# Redesigning a nanobody against a bacterial transcriptional regulator

The surface this nanobody covers runs from a helix bearing phenylalanine and histidine, across a loop and a short strand, to acidic loops and a neighbouring strand. It belongs to a transcriptional regulator from Alphaproteobacteria, possibly just one domain of that protein. Every structure and effect described here is computed rather than measured.

Target sequence: MAAETNDLSDRALSIFSFAAYHHLISGQPISSVVRRDGSGHRADPEGAAEVESRGLATLSDDEITFTEPGVAFVEQVVAAIRQATGR

Starting nanobody: QVQLVESGGGLVQAGGSLRLSCAASGSISNSYLMGWYRQAPGKQRELVAAIYSTGYTAYADSVKGRFTISRDNAKNTVYLQMNSLKPGDTAVYYCNLKQNVNKDPERYWGQGTQVTVSS

This is the structural model for those sequences.
């Protein structure tokens, strides 16, 4: 399980960063994000494929749905961001 | 357990407008993502619009600029304002709610409301 998040690309990390943004602002954990928003934001296709291949999410046409390890990793990203500010 | 009830569908001429409502049986303030999906006969269900608890919205390319999603947490309701309707918008529209309860992800669907756009 720890090895599944090792050496994740920046493209994969962009997906977790978007989820972390919503967690930080709302205070609520999230378990999925929309892949495309029509306004220009789009989950990176290579990043999404990598995240799925690592068992961190499953993909549909419209959604990235995080697995239990994927949600745990979003929470680790949130924690790391806070830690950078001494929190 | 959350129940979702859609309303506001119907028959409308092309170029017209409809406003869909999705009333939840409980508070939607704990929902991280709500949205509208649609399914036409013989087609796969597709996302139309979504709204995060942060207020961030997402739209399918085919409806951008014509549809607006909004949520009213005090009324436990999400809305879809549909303007400039086209025959290709004809479908059953479903409301969806996603939340986490004690680290358990939950998804709820309404029963759907028919929208028919005539030429």
């Amino acid at each position: 399980m720890a090895a599944e998040t090792n050496d994740l690309s920046d493209r994969a990390l962009s997906i977790f960063s978007f989820a972390a943004y919503h967690h930080l602002i709302s205070g609520q954990p999230i378990s999925s994000v929309v892949r495309r928003d029509g306004s220009g934001h789009r989950a990176d296709p290579e990043g999404a494929a990598e995240v799925e291949s690592r068992g961190l999410a499953t993909l549909s046409d419209d959604e990235i749905t995080f697995t239990e390890p994927g949600v745990a990793f979003v929470e680790q990203v949130v924690a790391a961001i806070r830690q950078a500010t001494g929190r | 357990q959350v129940q979702l009830v859609e309303s506001g569908g119907g028959l409308v001429q092309a170029g017209g407008s409809l406003r869909l409502s999705c009333a939840a049986s409980g508070s939607i303030s704990n929902s991280y993502l709500m949205g509208w999906y649609r399914q036409a006969p013989g087609k796969q269900r597709e996302l139309v619009a979504a709204i995060y608890s942060t207020g961030y919205t997402a739209y399918a390319d085919s409806v951008k600029g014509r549809f607006t999603i909004s949520r009213d947490n005090a009324k436990n309701t999400v809305y879809l304002q549909m303007n400039s309707l086209k025959p290709g918008d004809t479908a059953v529209y479903y409301c969806n709610l996603k939340q986490n309860v004690n680290k358990d992800p939950e998804r709820y669907w309404g029963q759907g409301t028919q929208v028919t756009v005539s030429s």

Numbering is sequential along each chain, without an antibody scheme. Target residues are marked as such, and all others belong to the binder. Each candidate is built from and compared with the template, meaning the best design so far.

## Candidate 1

Q: If you try alanine 50 to valine, what outcome for binding would you anticipate?

A: A predicted decline. In CDR2, Ala50 only grazes target Val34, while valine packs against it. However, Tyr32 loses a hydrogen bond to target Ser32, so the extra bulk may disturb nearby contacts. The starting design remains the template.

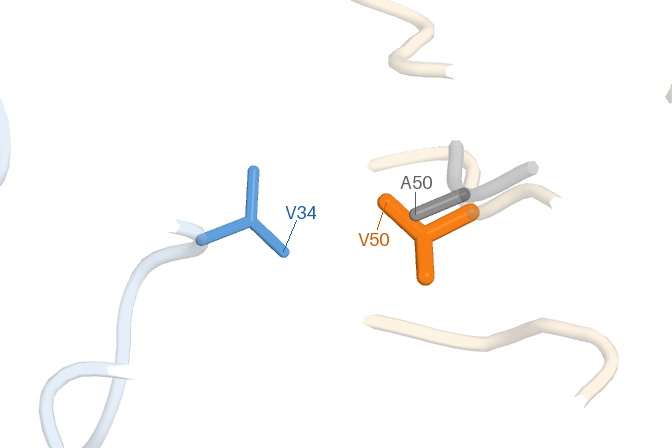
Alanine 50 to valine beside target Val34, with the old side chain gray, the new one orange and target residues blue. In every panel, a dashed line is a polar contact in that particular model; the discussion ignores those that don't recur across predictions.

## Candidate 2

Q: Would serine 29 to glycine likely compromise the binder's hold on the target?

A: Unlikely; the hold is predicted to tighten. This CDR1 position gives up its backbone hydrogen bond to target Gln28, but Asn30 now packs there, and Tyr56 bonds to the backbone of target His41. Glycine's flexibility may let the loop settle better. Gly29 enters the template.

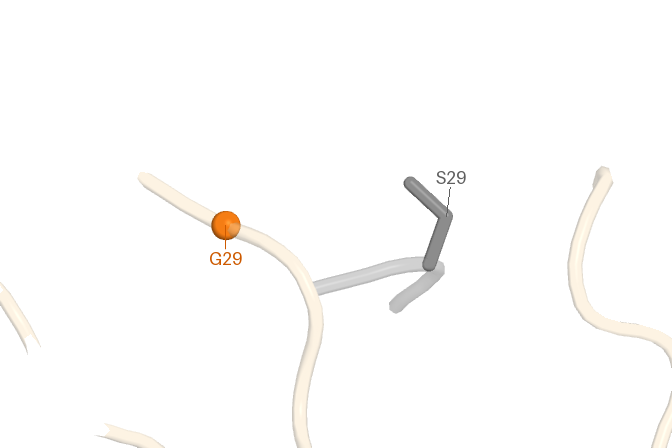
Serine 29 to glycine, with the old binder laid onto the new pose and no target residue near enough to draw.

## Candidate 3

Q: Do tyrosine 52 to arginine and arginine 107 to threonine make the association less stable?

A: Yes, far less stable in the prediction, which cannot place the binder reliably. In the template, Tyr52 of CDR2 lies against target Phe18, His22 and Val33 and bonds to the backbone of target Val34. Arg107 of CDR3 forms a salt bridge with target Glu63. Either loss could matter.

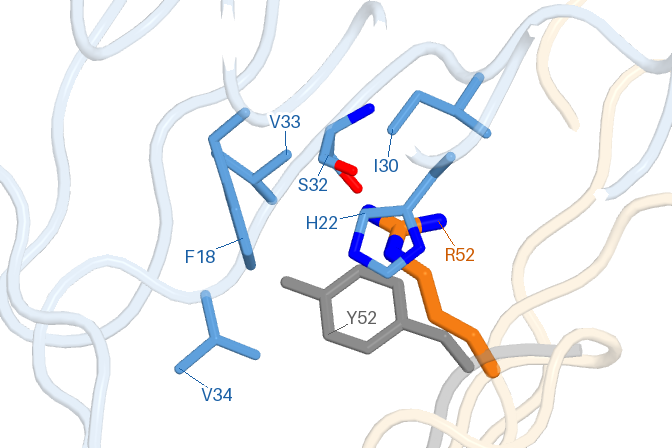
Tyrosine 52 to arginine, laid onto the earlier pose near target Phe18, His22, Val33 and Val34.

## Candidate 4

Q: Does tyrosine 32 to aspartate weaken or strengthen binding?

A: It greatly weakens predicted binding. Aspartate keeps this CDR1 position against target Ile30 and Ser31, but loses tyrosine's hydrogen bonds to target Ser32. Backbone bonds from Tyr59 to target Asp37 and Gly38 also disappear, suggesting that the fit shifts in this template.

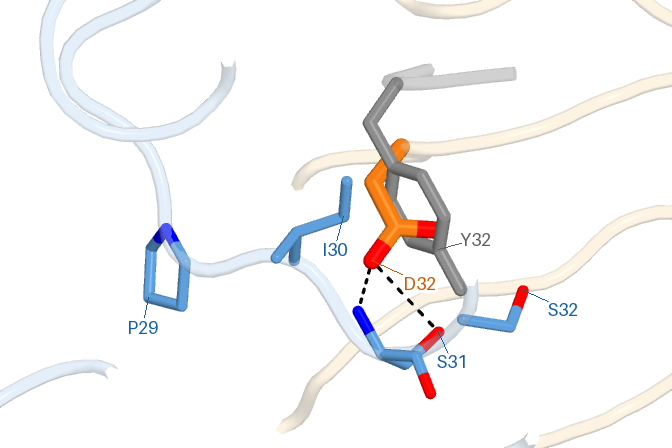
Tyrosine 32 to aspartate beside target Ile30, Ser31 and Ser32.

## Candidate 5

Q: Do tyrosine 56 to phenylalanine and arginine 107 to histidine weaken binding?

A: Yes, they are predicted to. Phe56 in CDR2 still rests on target Phe18 and His22, but lacks the hydroxyl that bonded to target Asp37 and the backbone of target His41. His107 loses the salt bridge to target Glu63. The cost cannot be divided between them.

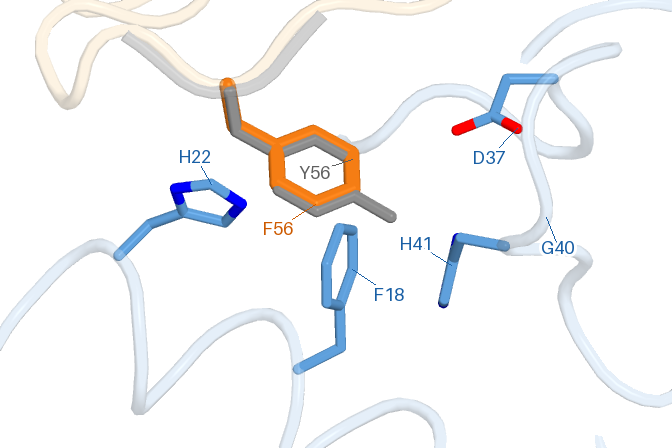
Tyrosine 56 to phenylalanine near target Phe18, His22, Asp37 and His41.

## Candidate 6

Q: What would you anticipate from lysine 103 to arginine with aspartate 104 to arginine?

A: A predicted improvement. Neither original CDR3 residue touches the target steadily. Arg103 now brushes target Glu68 and Glu75, while Arg104 makes no lasting contact. Added positive charge plausibly suits this acidic surface, though the direct contacts explain little. Both replacements join the template.

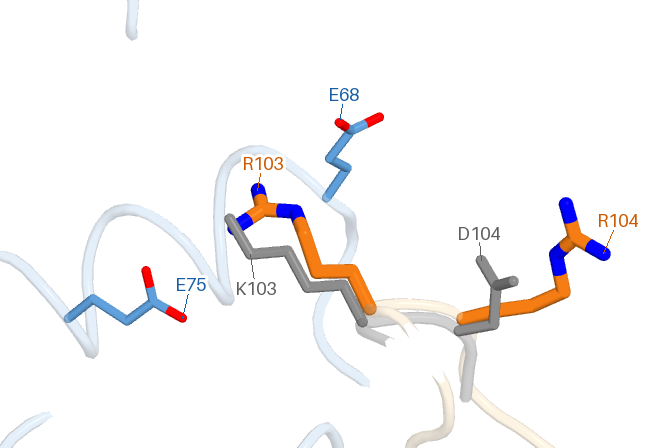
Lysine 103 to arginine and aspartate 104 to arginine, with target Glu68 and Glu75.

## Candidate 7

Q: Would serine 31 to alanine and threonine 54 to serine likely compromise the hold?

A: Yes, a looser hold is predicted. Thr54 in CDR2 packs against target His22 and Ile25 and hydrogen-bonds to the histidine. Serine, a methyl group smaller, keeps only the isoleucine contact. That seems the larger loss, although Ala31 also gives up a faint touch on target Gln28.

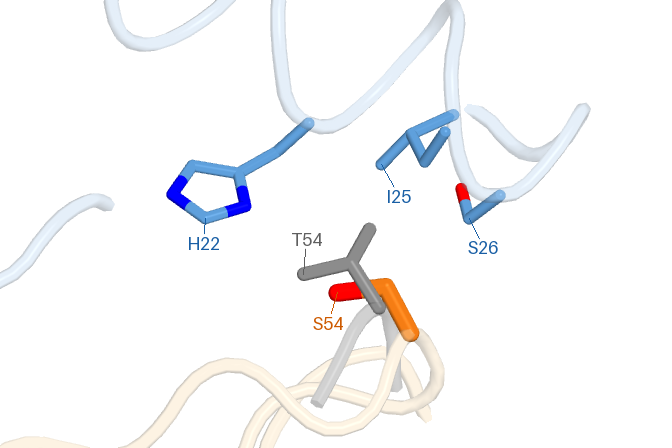
Threonine 54 to serine beside target His22, Ile25 and Ser26.

## Candidate 8

Q: Do tyrosine 52 to histidine and tyrosine 56 to serine make the association less stable?

A: Yes, the computed association is much less stable, with no dependable binding position. Both tyrosines cover target Phe18 and His22, and each adds a hydrogen bond. Smaller, more polar side chains probably leave that aromatic patch poorly covered.

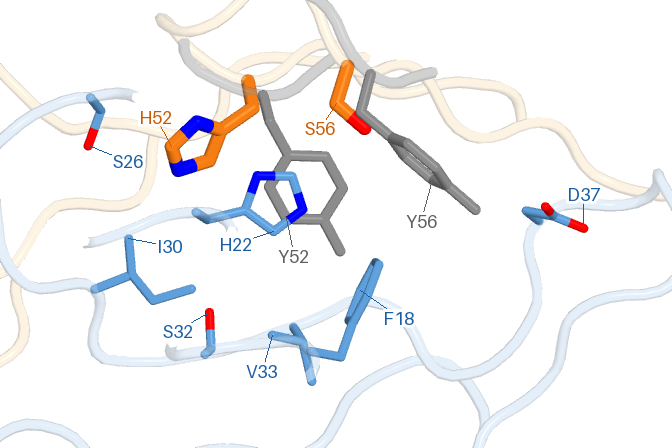
Tyrosine 52 to histidine and tyrosine 56 to serine, laid onto the earlier pose near target Phe18, His22 and Asp37.

## Candidate 9

Q: Do tyrosine 52 to phenylalanine, tyrosine 56 to isoleucine and arginine 107 to histidine weaken or strengthen binding?

A: They sharply weaken predicted binding. Phe52 and Ile56 still meet target His22, but neither packs on target Phe18, and the hydrogen bonds to target Val34 and Asp37 are gone. His107 forfeits the salt bridge to target Glu63. Hydrophobic contact alone seems insufficient, though no single replacement can be blamed.

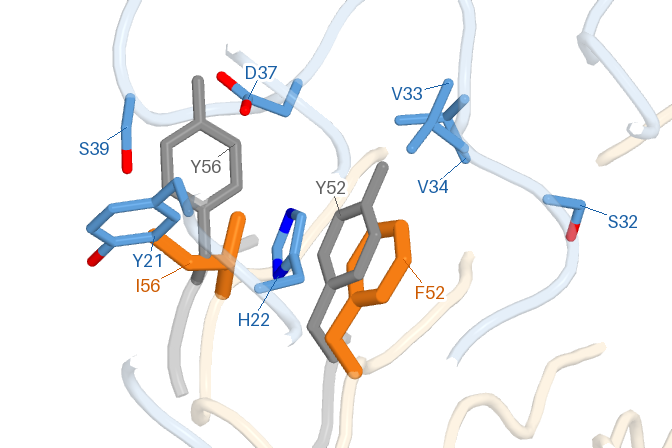
Tyrosine 52 to phenylalanine and tyrosine 56 to isoleucine near target His22, Val33, Val34 and Asp37.

## Candidate 10

Q: Do tyrosine 32 to histidine and tyrosine 52 to threonine weaken binding?

A: Yes, severely in the prediction, and the binder's placement becomes uncertain. Tyr32 lies along target Ile30 to Ser32, and Tyr52 continues along target Val33 and Val34. Shrinking both probably removes too much of the grip on this stretch.

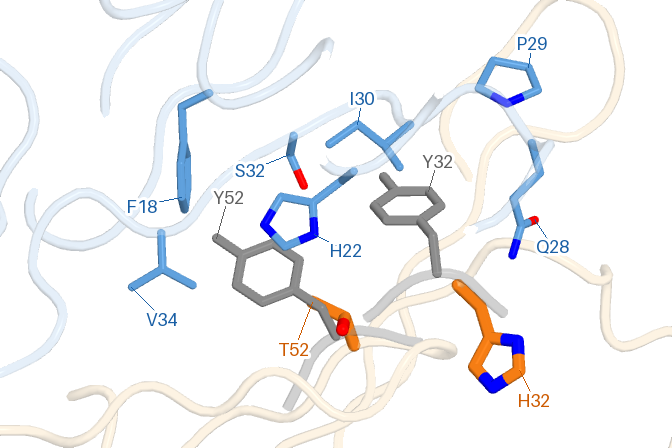
Tyrosine 32 to histidine and tyrosine 52 to threonine, laid onto the earlier pose near target His22, Ile30, Ser32 and Val34.

## Candidate 11

Q: If you try asparagine 100 to valine, what would you anticipate?

A: A predicted decline. This CDR3 position trades a hydrogen bond to target Ser31 for packing against target Pro29, Ile30, Ser31 and Val71. The largely nonpolar patch should suit valine, but Tyr32 loses its own packing on target Ile30 and Ser31. The two side chains may compete.

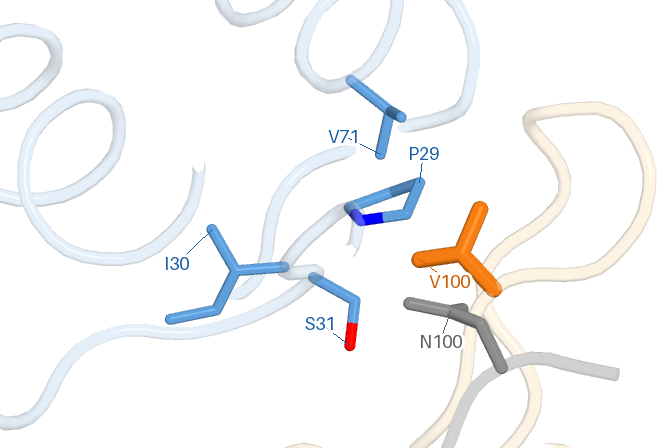
Asparagine 100 to valine against target Pro29, Ile30, Ser31 and Val71.

## Candidate 12

Q: Would asparagine 100 to isoleucine likely compromise the hold?

A: Unlikely; the predicted hold stays about the same. Isoleucine makes the same trade as valine. Tyr32 keeps its packing this time, though it loses a hydrogen bond to target Ser32. Gains and losses appear to cancel, and the template keeps Asn100.

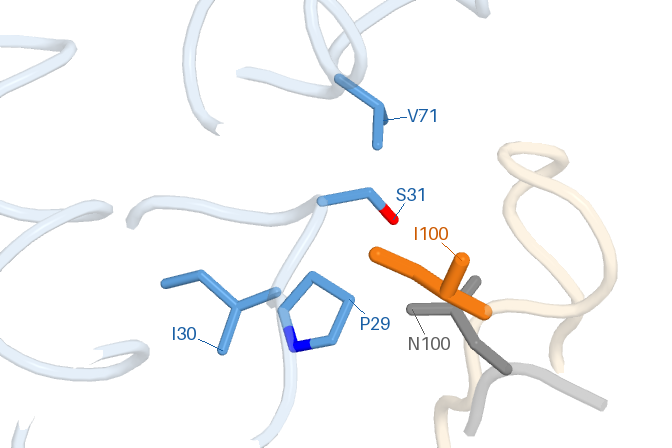
Asparagine 100 to isoleucine against target Pro29, Ile30, Ser31 and Val71.

## Candidate 13

Q: Do tyrosine 32 to phenylalanine and threonine 54 to leucine make the association less stable?

A: Yes, far less stable as modelled, with no trustworthy arrangement of the pair. Both replacements remove a hydroxyl, from residues that bond to target Ser31 and Ser32 and to target His22, respectively. Leucine may also be too bulky against the helix.

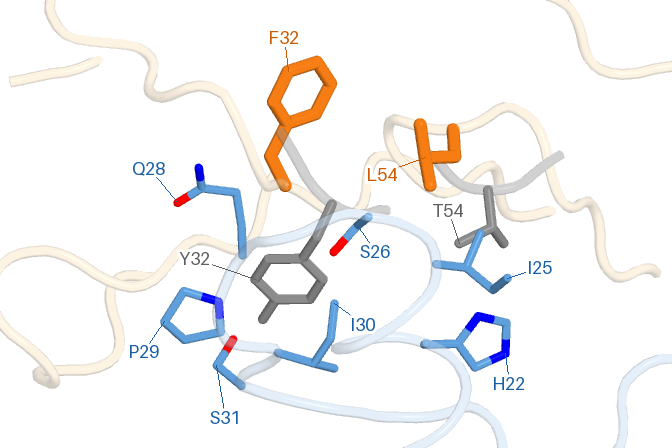
Tyrosine 32 to phenylalanine and threonine 54 to leucine near target His22, Ile25, Ile30 and Ser31.

## Candidate 14

Q: Do leucine 33 to tyrosine and tyrosine 52 to arginine weaken or strengthen binding?

A: They greatly weaken predicted binding, leaving the docking unresolved. Leu33 in CDR1 lightly touches target Ser32 and Val34, where a large ring may not fit. Meanwhile, arginine brings a charge to the largely nonpolar site that Tyr52 fills.

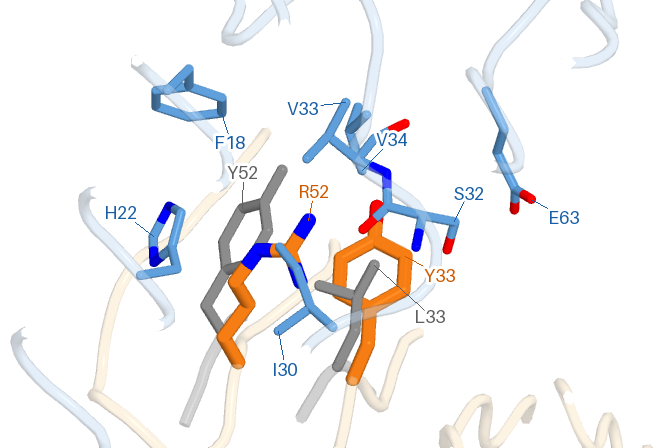
Leucine 33 to tyrosine and tyrosine 52 to arginine, laid onto the earlier pose near target Phe18, His22, Ser32 and Val34.

## Candidate 15

Q: Do serine 31 to leucine, lysine 98 to arginine and proline 105 to tyrosine weaken binding?

A: Yes, the predicted loss is large. Leu31 makes no stable contact. In CDR3, Arg98 keeps the salt bridge to target Glu63 and adds contact with target Ser32, while Tyr105 spreads over target Pro29, Ile30, Ser31 and Val71. Tyr32, Ser53 and Arg107 each lose a contact, but that hardly explains the size of the drop. Removing proline may loosen the loop.

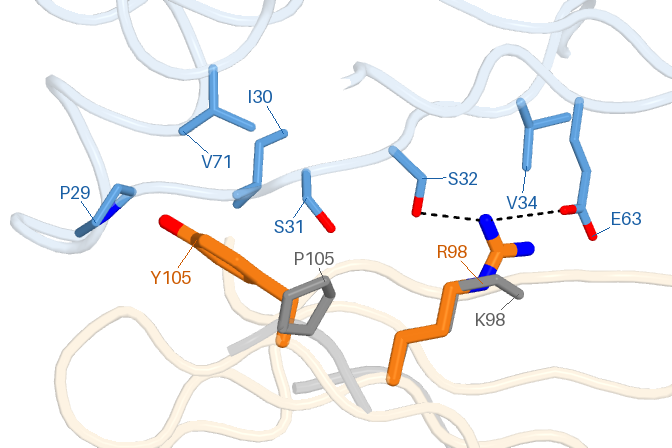
Lysine 98 to arginine and proline 105 to tyrosine near target Pro29, Ile30, Ser32, Glu63 and Val71.

## Candidate 16

Q: What would you anticipate from tyrosine 32 to aspartate, serine 53 to alanine and asparagine 100 to valine?

A: A predicted improvement. Asp32 bonds to target Ser31, and Val100 packs against target Pro29, Ile30, Ser31 and Val71. Ala53 in CDR2 gives up a hydrogen bond to target Gln28, which the backbones of Asn30 and Ser31 now engage. Arg107 loses its bonds to target Glu63 and Thr65.

Asp32 and Val100 each scored poorly alone, so the smaller residue at 32 may make room for valine. Ala53 is never tested separately, however, and the template has changed since Candidate 4. All three are carried forward.

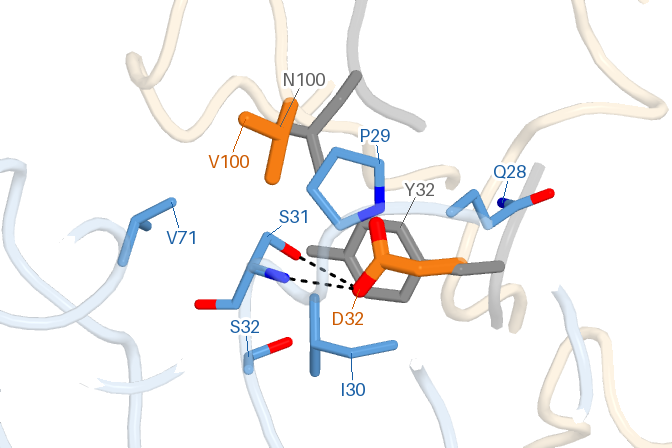
Tyrosine 32 to aspartate and asparagine 100 to valine near target Gln28, Pro29, Ile30, Ser31 and Val71.

## Candidate 17

Q: Would tyrosine 52 to arginine likely compromise the hold?

A: Yes, the predicted hold loosens. Arginine keeps contact with target His22 and bonds to the backbone of target Ser32, but abandons target Phe18, Val33 and Val34. Both CDR1 backbone bonds to target Gln28 also vanish. This isolated replacement suggests that tyrosine's ring and hydroxyl suit the site better.

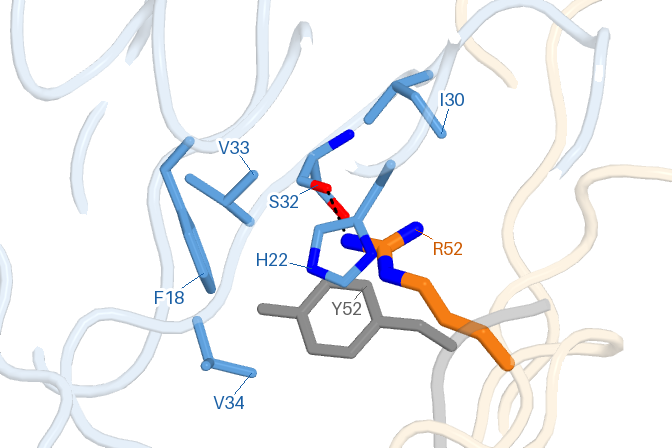
Tyrosine 52 to arginine near target Phe18, His22, Ser32, Val33 and Val34.

## Candidate 18

Q: Does valine 100 to tyrosine make the association less stable?

A: Yes, it is predicted to. Tyrosine reaches target Pro29 and Val71 but loses valine's packing on target Ile30 and Ser31. Arg107 regains its salt bridge, yet Arg103 loses one to target Glu75, and Pro105 leaves target Ser31 and Val71. The ring probably crowds CDR3.

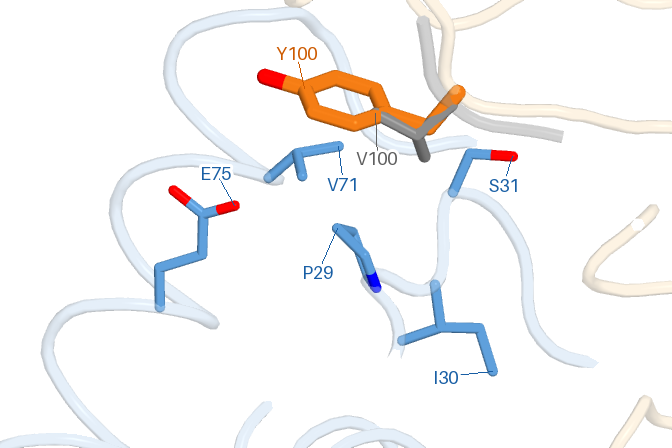
Valine 100 to tyrosine near target Pro29, Ile30, Ser31, Val71 and Glu75.

## Candidate 19

Q: Do serine 31 to threonine and aspartate 32 to glutamine weaken or strengthen binding?

A: They weaken predicted binding. The longer Gln32 leaves target Ser31 to bond with target Ser26 and the backbones of target His22 and Gln28. Asn30 and Thr31 no longer make backbone bonds to target Gln28, and Pro105 loses packing. The new bonds apparently do not compensate.

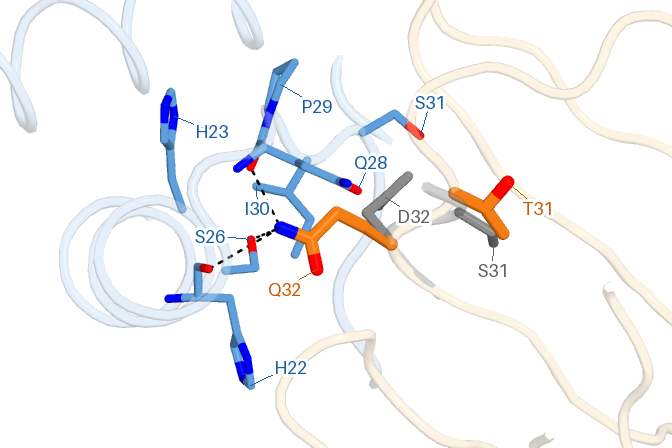
Serine 31 to threonine and aspartate 32 to glutamine near target His22, Ser26, Gln28 and Ser31.

## What this target wants from a binder

Candidate 16 is the best design overall, with a confidently modelled interface and far better predicted binding than the start. It carries Gly29, Asp32, Ala53, Val100, Arg103 and Arg104.

Final nanobody: QVQLVESGGGLVQAGGSLRLSCAASGSIGNSDLMGWYRQAPGKQRELVAAIYATGYTAYADSVKGRFTISRDNAKNTVYLQMNSLKPGDTAVYYCNLKQVVNRRPERYWGQGTQVTVSS

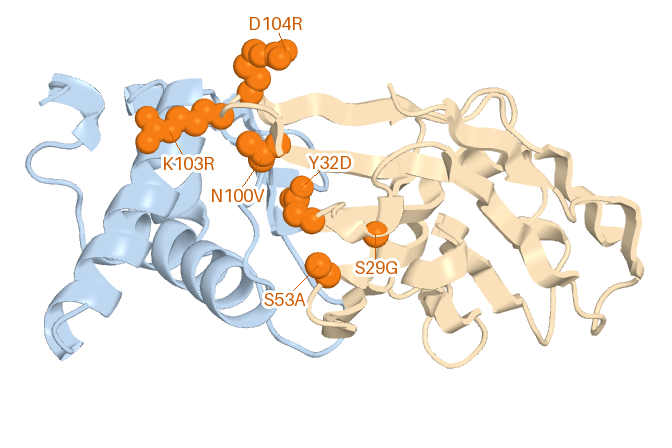
The final complex, with the target pale blue, the binder pale orange and the side chains that differ from the start as orange spheres.

The predictions favor a CDR2 core of Tyr52 and Tyr56, whose rings cover target Phe18 and His22 while they hydrogen-bond to target Val34 and Asp37. Thr54 adds a small side chain that both packs and bonds at target His22. Every candidate altering these positions ranks lower, although most change other residues too.

Around target Pro29 to Ser31, the predictions favor compact residues chosen together: branched, nonpolar Val100 with short, polar Asp32, accompanied by Ala53. Flexible Gly29 is favored too, and Pro105 supplies further packing.

On the acidic side, they favor positive charge, with Lys98 meeting target Glu63 and Arg103 meeting target Glu75. The final design manages without the Arg107 salt bridge. Framework residues Tyr37, Leu47 and Lys64, never varied, complete the interface.

The predictions argue against extra bulk at 50, an aromatic ring at 100, removing the CDR2 hydroxyls at 52, 54 and 56, and introducing Asp32 or Val100 alone. New contacts appear to help only when they leave their neighbours well seated.